Designing a minibinder against peptide deformylase

The target is peptide deformylase from Bdellovibrionota: MKYKTLLVLITLLFSFTSYADNLEIIQIGHPTLRAQAEEVHFADIQSPAFQKLVDDMISTMGSAGGVGLAAPQVNKSLRIFVMKSWPGVQLTVVINPKVEYLEEFGKKDSVEGCLSIPGKNLKLKRFKKIHISYFDRKGEYISKELDGFGAIIAQHEYDHLNGILIVDLVEQMFSQINFSGYANAPLM

The starting binder is: MKFFTEKDTKFLNKVFGTDYEDLEEEYQEFLVYLKLNYPEIYDEADEENKRLLFKRFMYEIQIG

Structure prediction before any mutation:
Amino acid sequence: MKYKTLLVLITLLFSFTSYADNLEIIQIGHPTLRAQAEEVHFADIQSPAFQKLVDDMISTMGSAGGVGLAAPQVNKSLRIFVMKSWPGVQLTVVINPKVEYLEEFGKKDSVEGCLSIPGKNLKLKRFKKIHISYFDRKGEYISKELDGFGAIIAQHEYDHLNGILIVDLVEQMFSQINFSGYANAPLM
Amino acid sequence: MKFFTEKDTKFLNKVFGTDYEDLEEEYQEFLVYLKLNYPEIYDEADEENKRLLFKRFMYEIQIG
């Protein structure tokens, strides 16, 4: 009797503190990954359903071990992505982004995996710097320049909104491997 | 400390090149991340091994 009562109380406490679900990540070949995603209506940003989608995407990215996730990858054809900000691993929510490629700074090599293309790492070119403007999850307008990891991740996720996958950009392909010894310690 | 086997070193250098200069901004961001989250590794690894750790990190991260 007391043991079952304690289990119910513990279960209720955990249920009370969690609202996010993990969504299915769709794989290459799914037509939603090739569509032009729809803009989010500004009035919808404040809705509970939209905020839940954002929370679910964040939870899905984290559970999958990703550093970014676009809504098309969870079968929502909407112009939203989430990403980790380096170096503090802070979370950024990006709604209705506009990207300007700052070509004067050139391109760089990037080696990228994709949650929708498991088991492959692809070498491709990314712009070194971009200008991005977007709305955050509070509906506030953000406009800034990105370089480093932020620029790489944002270009990858923005491409998903336009039906572009890294297989479209690839110069070289590599299979994933397991690294041995001390270097197998997790760095993420 | 031994960070990499000879096989893994050759593989990472094949994928990224030995110098890996195109991603210098990312390397500096990675060093901050490494120092904050793995300070013993940061302190012990020399520059060559920090570059190899970065190449492994780049190879292992999954973007959306």

All structures and binding changes described here come from computation, and none has been checked by experiment.

Step 1. With Q62Y and I63Q, the binder is predicted to bind far worse, so the starting design remains the parent sequence. In the parent, Q62 and I63 form backbone hydrogen bonds with target V67 and G113, and I63 nestles among target V67, E112, I153 and H156. The variant cannot be placed reliably, but polar glutamine may suit this partly hydrophobic pocket poorly.

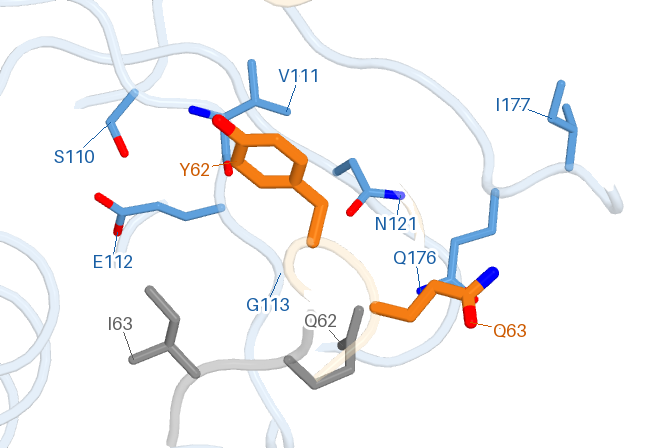
Q62Y and I63Q laid onto the parent's pose near target V111, E112 and G113, with old side chains gray, new ones orange and target residues blue. Dashes in these pictures mark polar contacts in a single prediction; only those that persist from model to model count as bonds in the text.

Step 2. Y38I and Y59Q send computed binding sharply down, and both are dropped. Binder Y38 had touched target P186 and L187, while Y59 lay against target V111, N121, F174 and F179. No dependable model of the new complex emerges. Losing the ring beside those phenylalanines is a plausible cause, although Y38I may contribute.

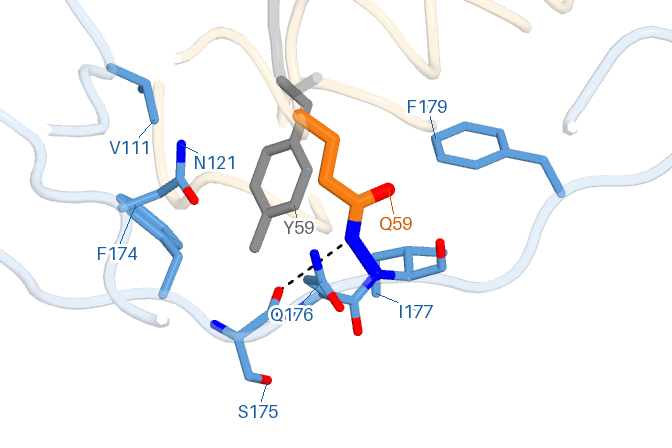
Y59Q beside target V111, N121, F174 and F179.

Step 3. N13Y and Y59F raise predicted affinity, and both enter the parent sequence. Binder position 13 has no lasting target contact before or after. F59 gives up tyrosine's hydrogen bond to the target S175 backbone, but keeps N121, F174 and F179 as neighbors and adds Q176. This suggests that the ring matters more here than the hydroxyl.

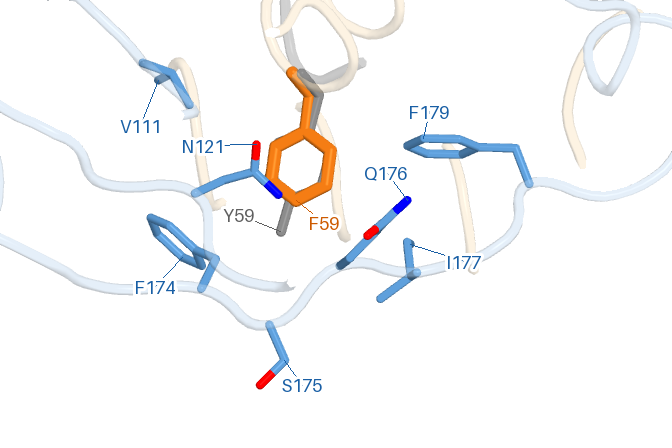
Y59F among target N121, F174, S175, Q176 and F179.

Step 4. The modelled interaction gets weaker with D8Q and Y33L, and the parent stands. Binder Q8 still touches target F179, but hydrogen-bonds to the backbone of N178 instead of S180. Binder L33 reaches target M188 while losing tyrosine's contacts with W86 and L187. Either exchange could account for the decline.

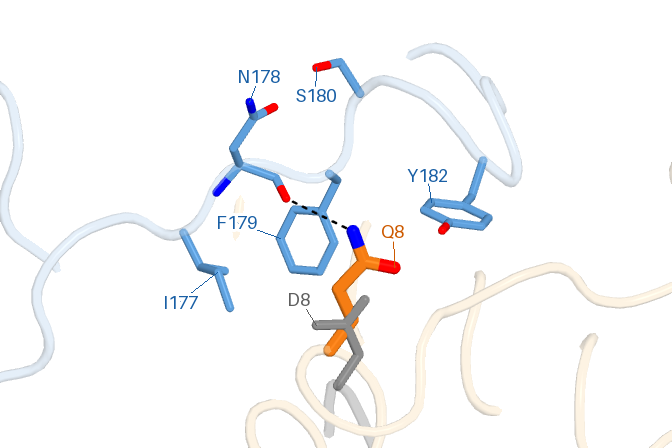
D8Q near target N178, F179 and S180.

Step 5. Predicted affinity falls steeply with E29R and F30M, which are discarded. In the parent, F30 touches target L187, and E29 accepts a hydrogen bond from the target F149 backbone despite lying near acidic D147. Arginine might seem a better charge match, but its side chain cannot accept that bond. This explanation is tentative because the variant's placement is uncertain.

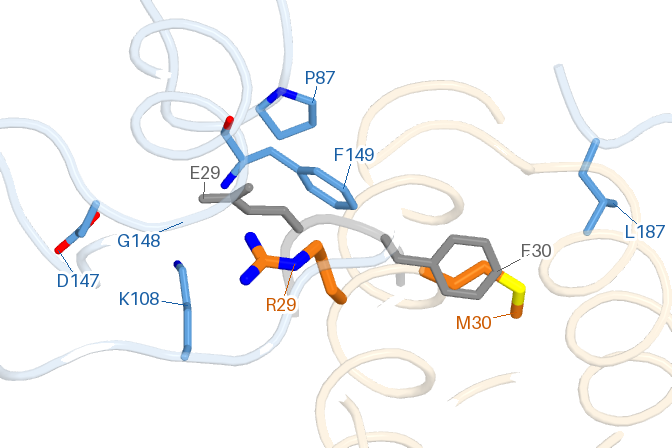
E29R and F30M laid onto the parent's pose near target D147, F149 and L187.

Step 6. D8L with G64F is predicted to bind much worse and is not kept. Binder L8 loses the hydrogen bond to target S180. The binder's terminal G64 had bonded through its backbone to target Q73, L115, H156 and H160, whereas F64 only grazes that site. There is probably too little room for a ring.

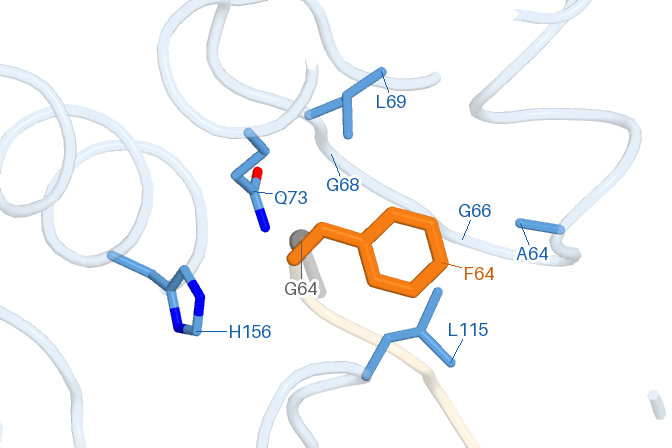
G64F beside target G68, Q73, L115 and H156.

Step 7. After F59Y and G64I, computed binding drops sharply, leaving the parent unchanged. The variant has no trustworthy bound arrangement to inspect. Since the starting binder accommodated Y59, suspicion falls mainly on I64, whose branched side chain could obstruct the backbone hydrogen bonds that glycine makes.

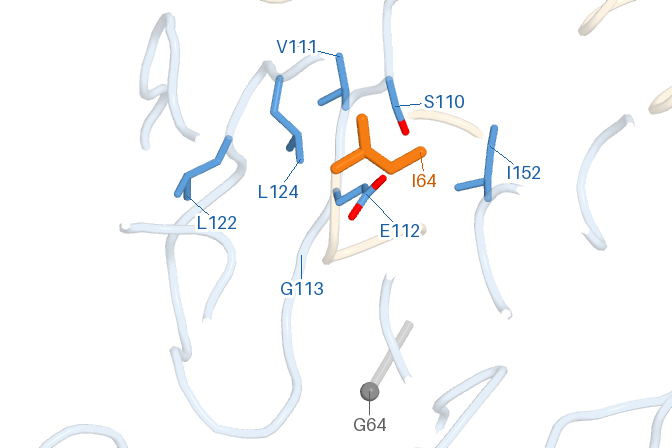
G64I laid onto the parent's pose, with target V111, E112, G113 and I152.

Step 8. Y20D and I61V make the modelled interaction stronger and are carried forward. Binder I61 touched only target M188, while V61 also meets V67 and F149. Binder D20 loses tyrosine's contact with target D109. The smaller valine may settle better against the hydrophobic surface, though its effect cannot be separated from that of Y20D.

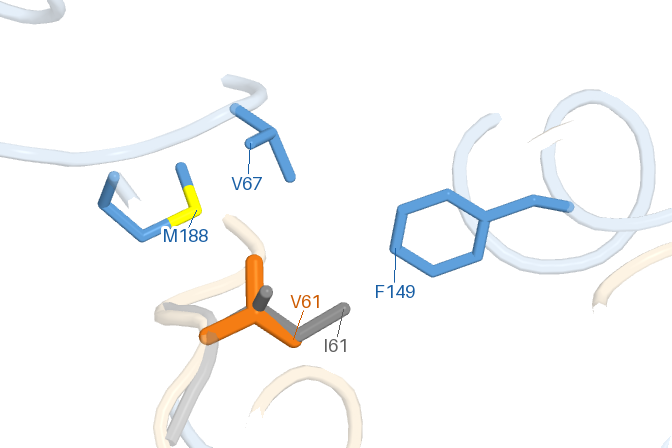
I61V with target V67, F149 and M188.

Step 9. Y33F and Q62R leave predicted affinity about level, so the parent is retained. Binder F33 loses a hydrogen bond to the target L187 backbone but rests against W86, P87 and L187. Binder R62 preserves glutamine's contacts and adds a hydrogen bond to target N121. The mutations may each be neutral, or they may cancel.

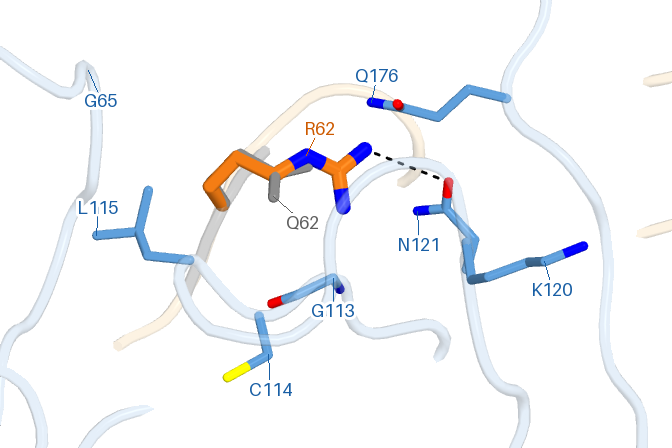
Q62R near target G113, L115 and N121.

Step 10. Computed binding goes down with M1F and I63V, and neither is adopted. Binder F1 gains contact with target Y182, and V63 keeps isoleucine's pocket neighbors, so these contacts do not readily explain the result. Valine may fill the pocket less completely, and binder F59 and V61 also lose some contacts.

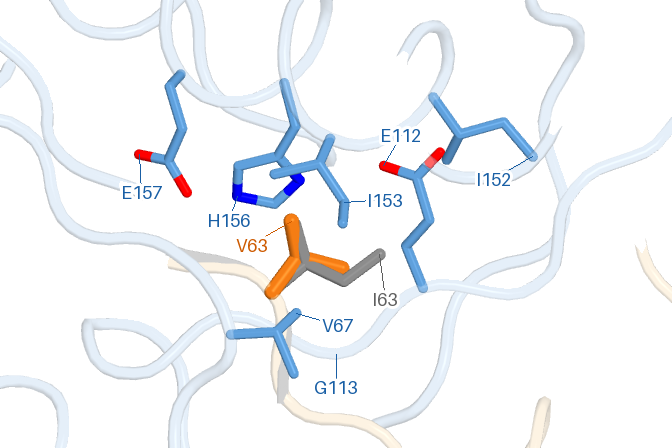
I63V among target V67, E112, I153 and H156.

Step 11. E29Y and G64L greatly weaken the modelled interaction and are set aside. Binder Y29 touches target P87 but lacks glutamate's hydrogen bonds to W86 and F149. Binder L64 lies against target G68, L69 and L115, yet glycine's backbone hydrogen bonds are gone. At both positions, added bulk appears to be a poor substitute for polar anchoring.

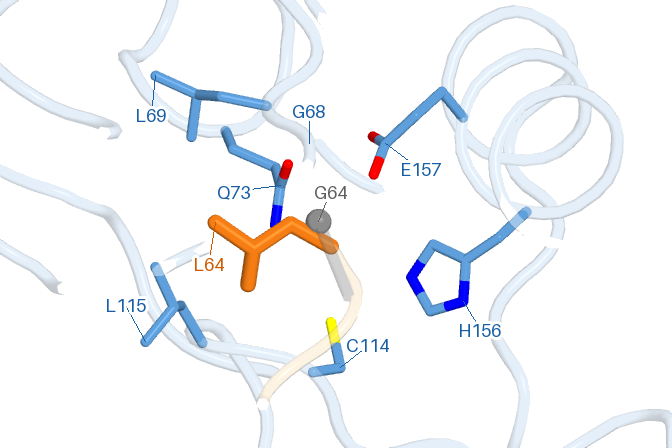
G64L beside target G68, L69, C114 and L115.

Step 12. With L12T and E26D, predicted affinity falls a long way, and the parent stays. Its L12 touches target F179, and its E26 forms a salt bridge with target K108 while resting on G148 and F149. Threonine is less hydrophobic and aspartate has a shorter reach. Either could matter, but the variant cannot be positioned well enough to tell.

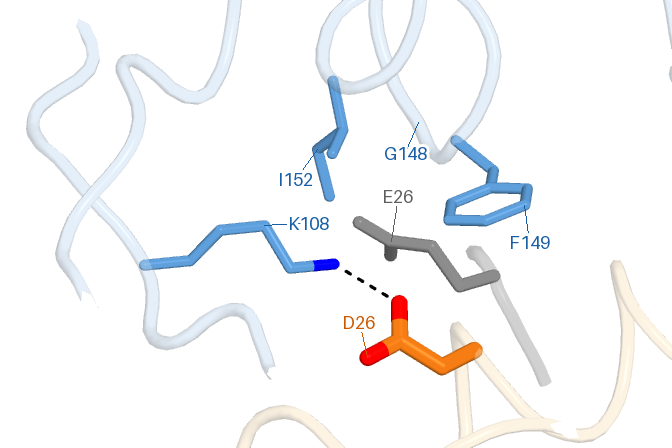
E26D near target K108, G148 and F149.

Step 13. The binder carrying K10E and E25L is predicted to bind better and becomes the parent sequence. Position 10 makes no persistent target contact in either form. Binder L25 covers target D147 and G148 as glutamate did, without putting a negative charge beside D147. Relief of that repulsion is the likeliest explanation, although K10E is not tested alone.

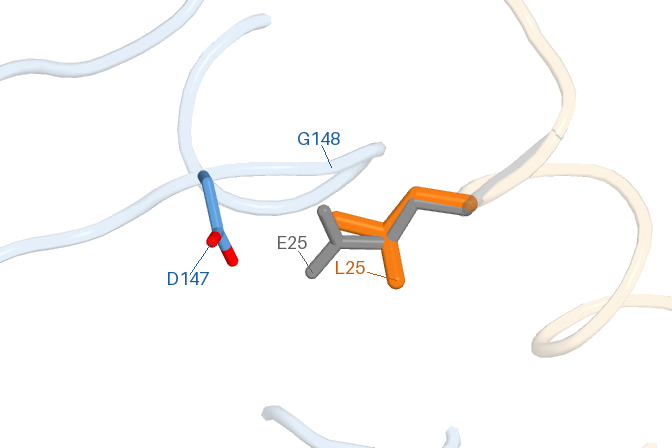
E25L beside target D147 and G148.

Step 14. E29Y and R56F lower computed binding greatly and are rejected. Binder Y29 again lacks the hydrogen bonds to target W86 and F149. Binder F56 stays against target F179 but exchanges N184 for A183. The repeated loss with E29Y points toward position 29, without clearing R56F.

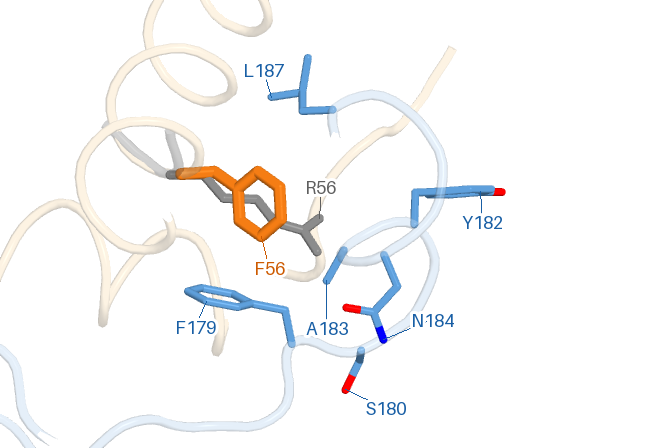
R56F near target F179, A183 and N184.

Step 15. Predicted affinity falls with Y38A and I63G, so neither is kept. Binder position 38 has no stable target contact in this parent or the variant. G63 still hydrogen-bonds to the target backbone but has no side chain to place among V67, E112, I153 and H156. The vacant pocket probably explains the loss.

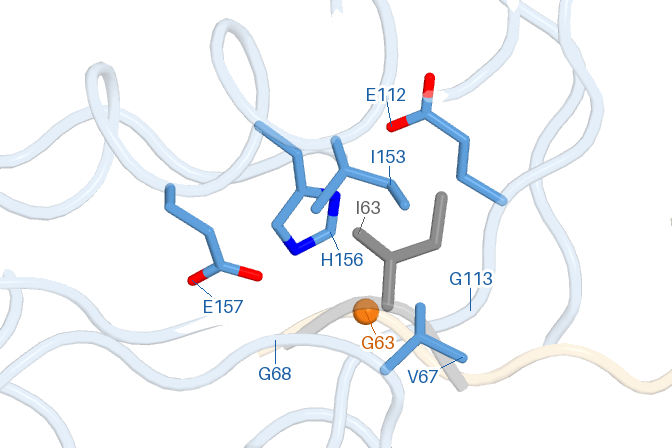
I63G with target V67, E112, I153 and H156.

Step 16. E29W and Y33I make the modelled interaction much weaker, and the parent is unchanged. Binder W29 touches target W86, P87 and V89 without glutamate's hydrogen bonds. Binder I33 keeps target W86 but loses P87 and L187. Every replacement tried for E29 accompanies a large loss, though always alongside another mutation.

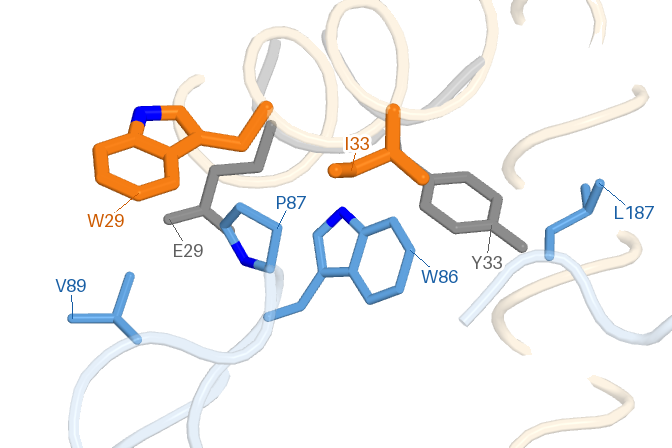
E29W and Y33I near target W86, P87, V89 and L187, with the parent laid onto the new pose.

Step 17. The reversions L25E and F59Y reduce computed binding and are not adopted. Binder E25 brings negative charge back beside target D147 and loses leucine's packing. Binder Y59 gains hydrogen bonds to target N121 and S175 but loses contact with Q176. The result agrees with steps 3 and 13, and shows that extra hydrogen bonds need not improve a design.

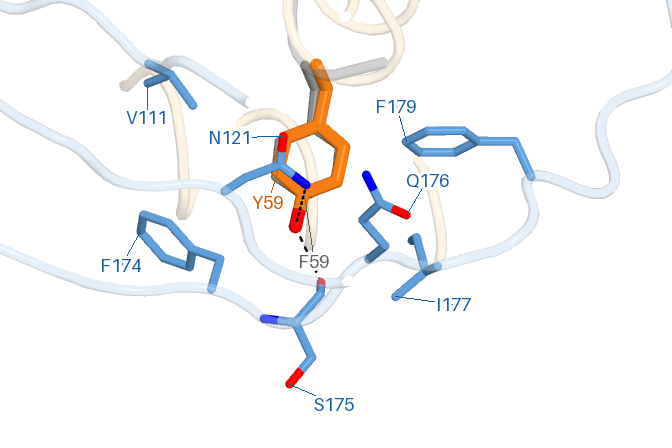
F59Y among target N121, F174, S175 and Q176.

Step 18. With F16V and V32A, the binder is predicted to bind far worse, and both are dropped. Binder F16 rested against target V111, which V16 scarcely reaches. A32 still meets target P87, while elsewhere binder D8 loses its hydrogen bonds to target S180. Shrinking these hydrophobic side chains may loosen the interface or the binder's own fold.

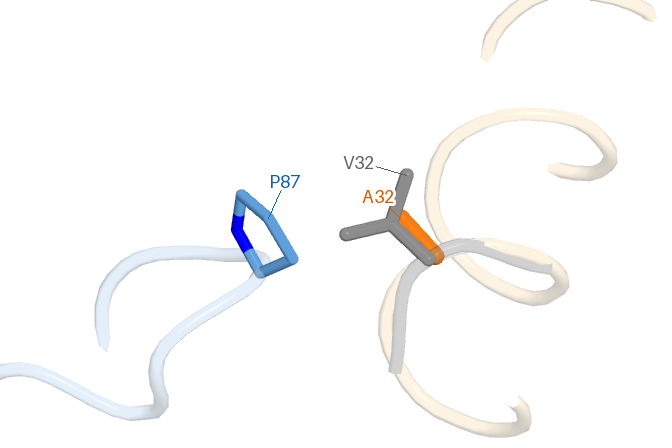
V32A beside target P87.

The best design is the one from step 13. It carries K10E, N13Y, Y20D, E25L, Y59F and I61V, and is predicted to bind far better than the start, with a confidently modelled interface.

Its sequence is: MKFFTEKDTEFLYKVFGTDDEDLELEYQEFLVYLKLNYPEIYDEADEENKRLLFKRFMFEVQIG

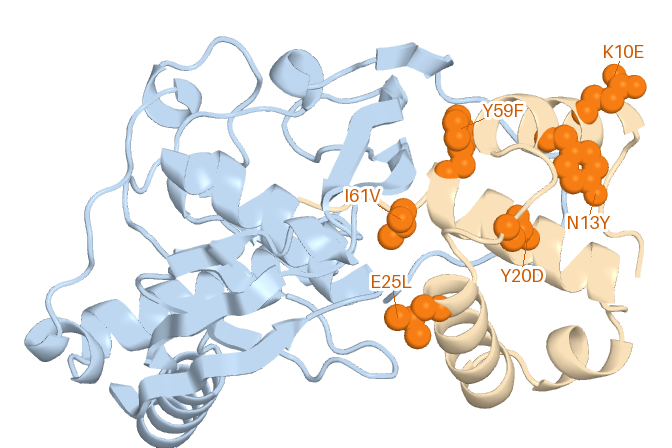
The final complex, with the target pale blue, the binder pale orange and side chains that differ from the start as orange spheres.

Because the mutations come in pairs, the preferences at single positions are inferences. The predictions favor a binder tail that hydrogen-bonds to the target through its backbone, with compact valine at 61, glutamine or possibly arginine at 62, pocket-filling isoleucine at 63 and glycine at 64. They favor phenylalanine at 59 against target F174 and F179, supported by binder D8, L12, F16 and R56. Along the binder's second helix, they favor uncharged leucine at 25 beside target D147, glutamate at 26 to reach target K108, glutamate at 29 to accept hydrogen bonds from target W86 and F149, and an aromatic ring at 33. They argue against adding bulk at 64, making 63 smaller or polar, trimming the hydrophobic side chains at 12, 16 and 32, and trading the hydrogen bonds of E29 for a larger ring or a positive charge.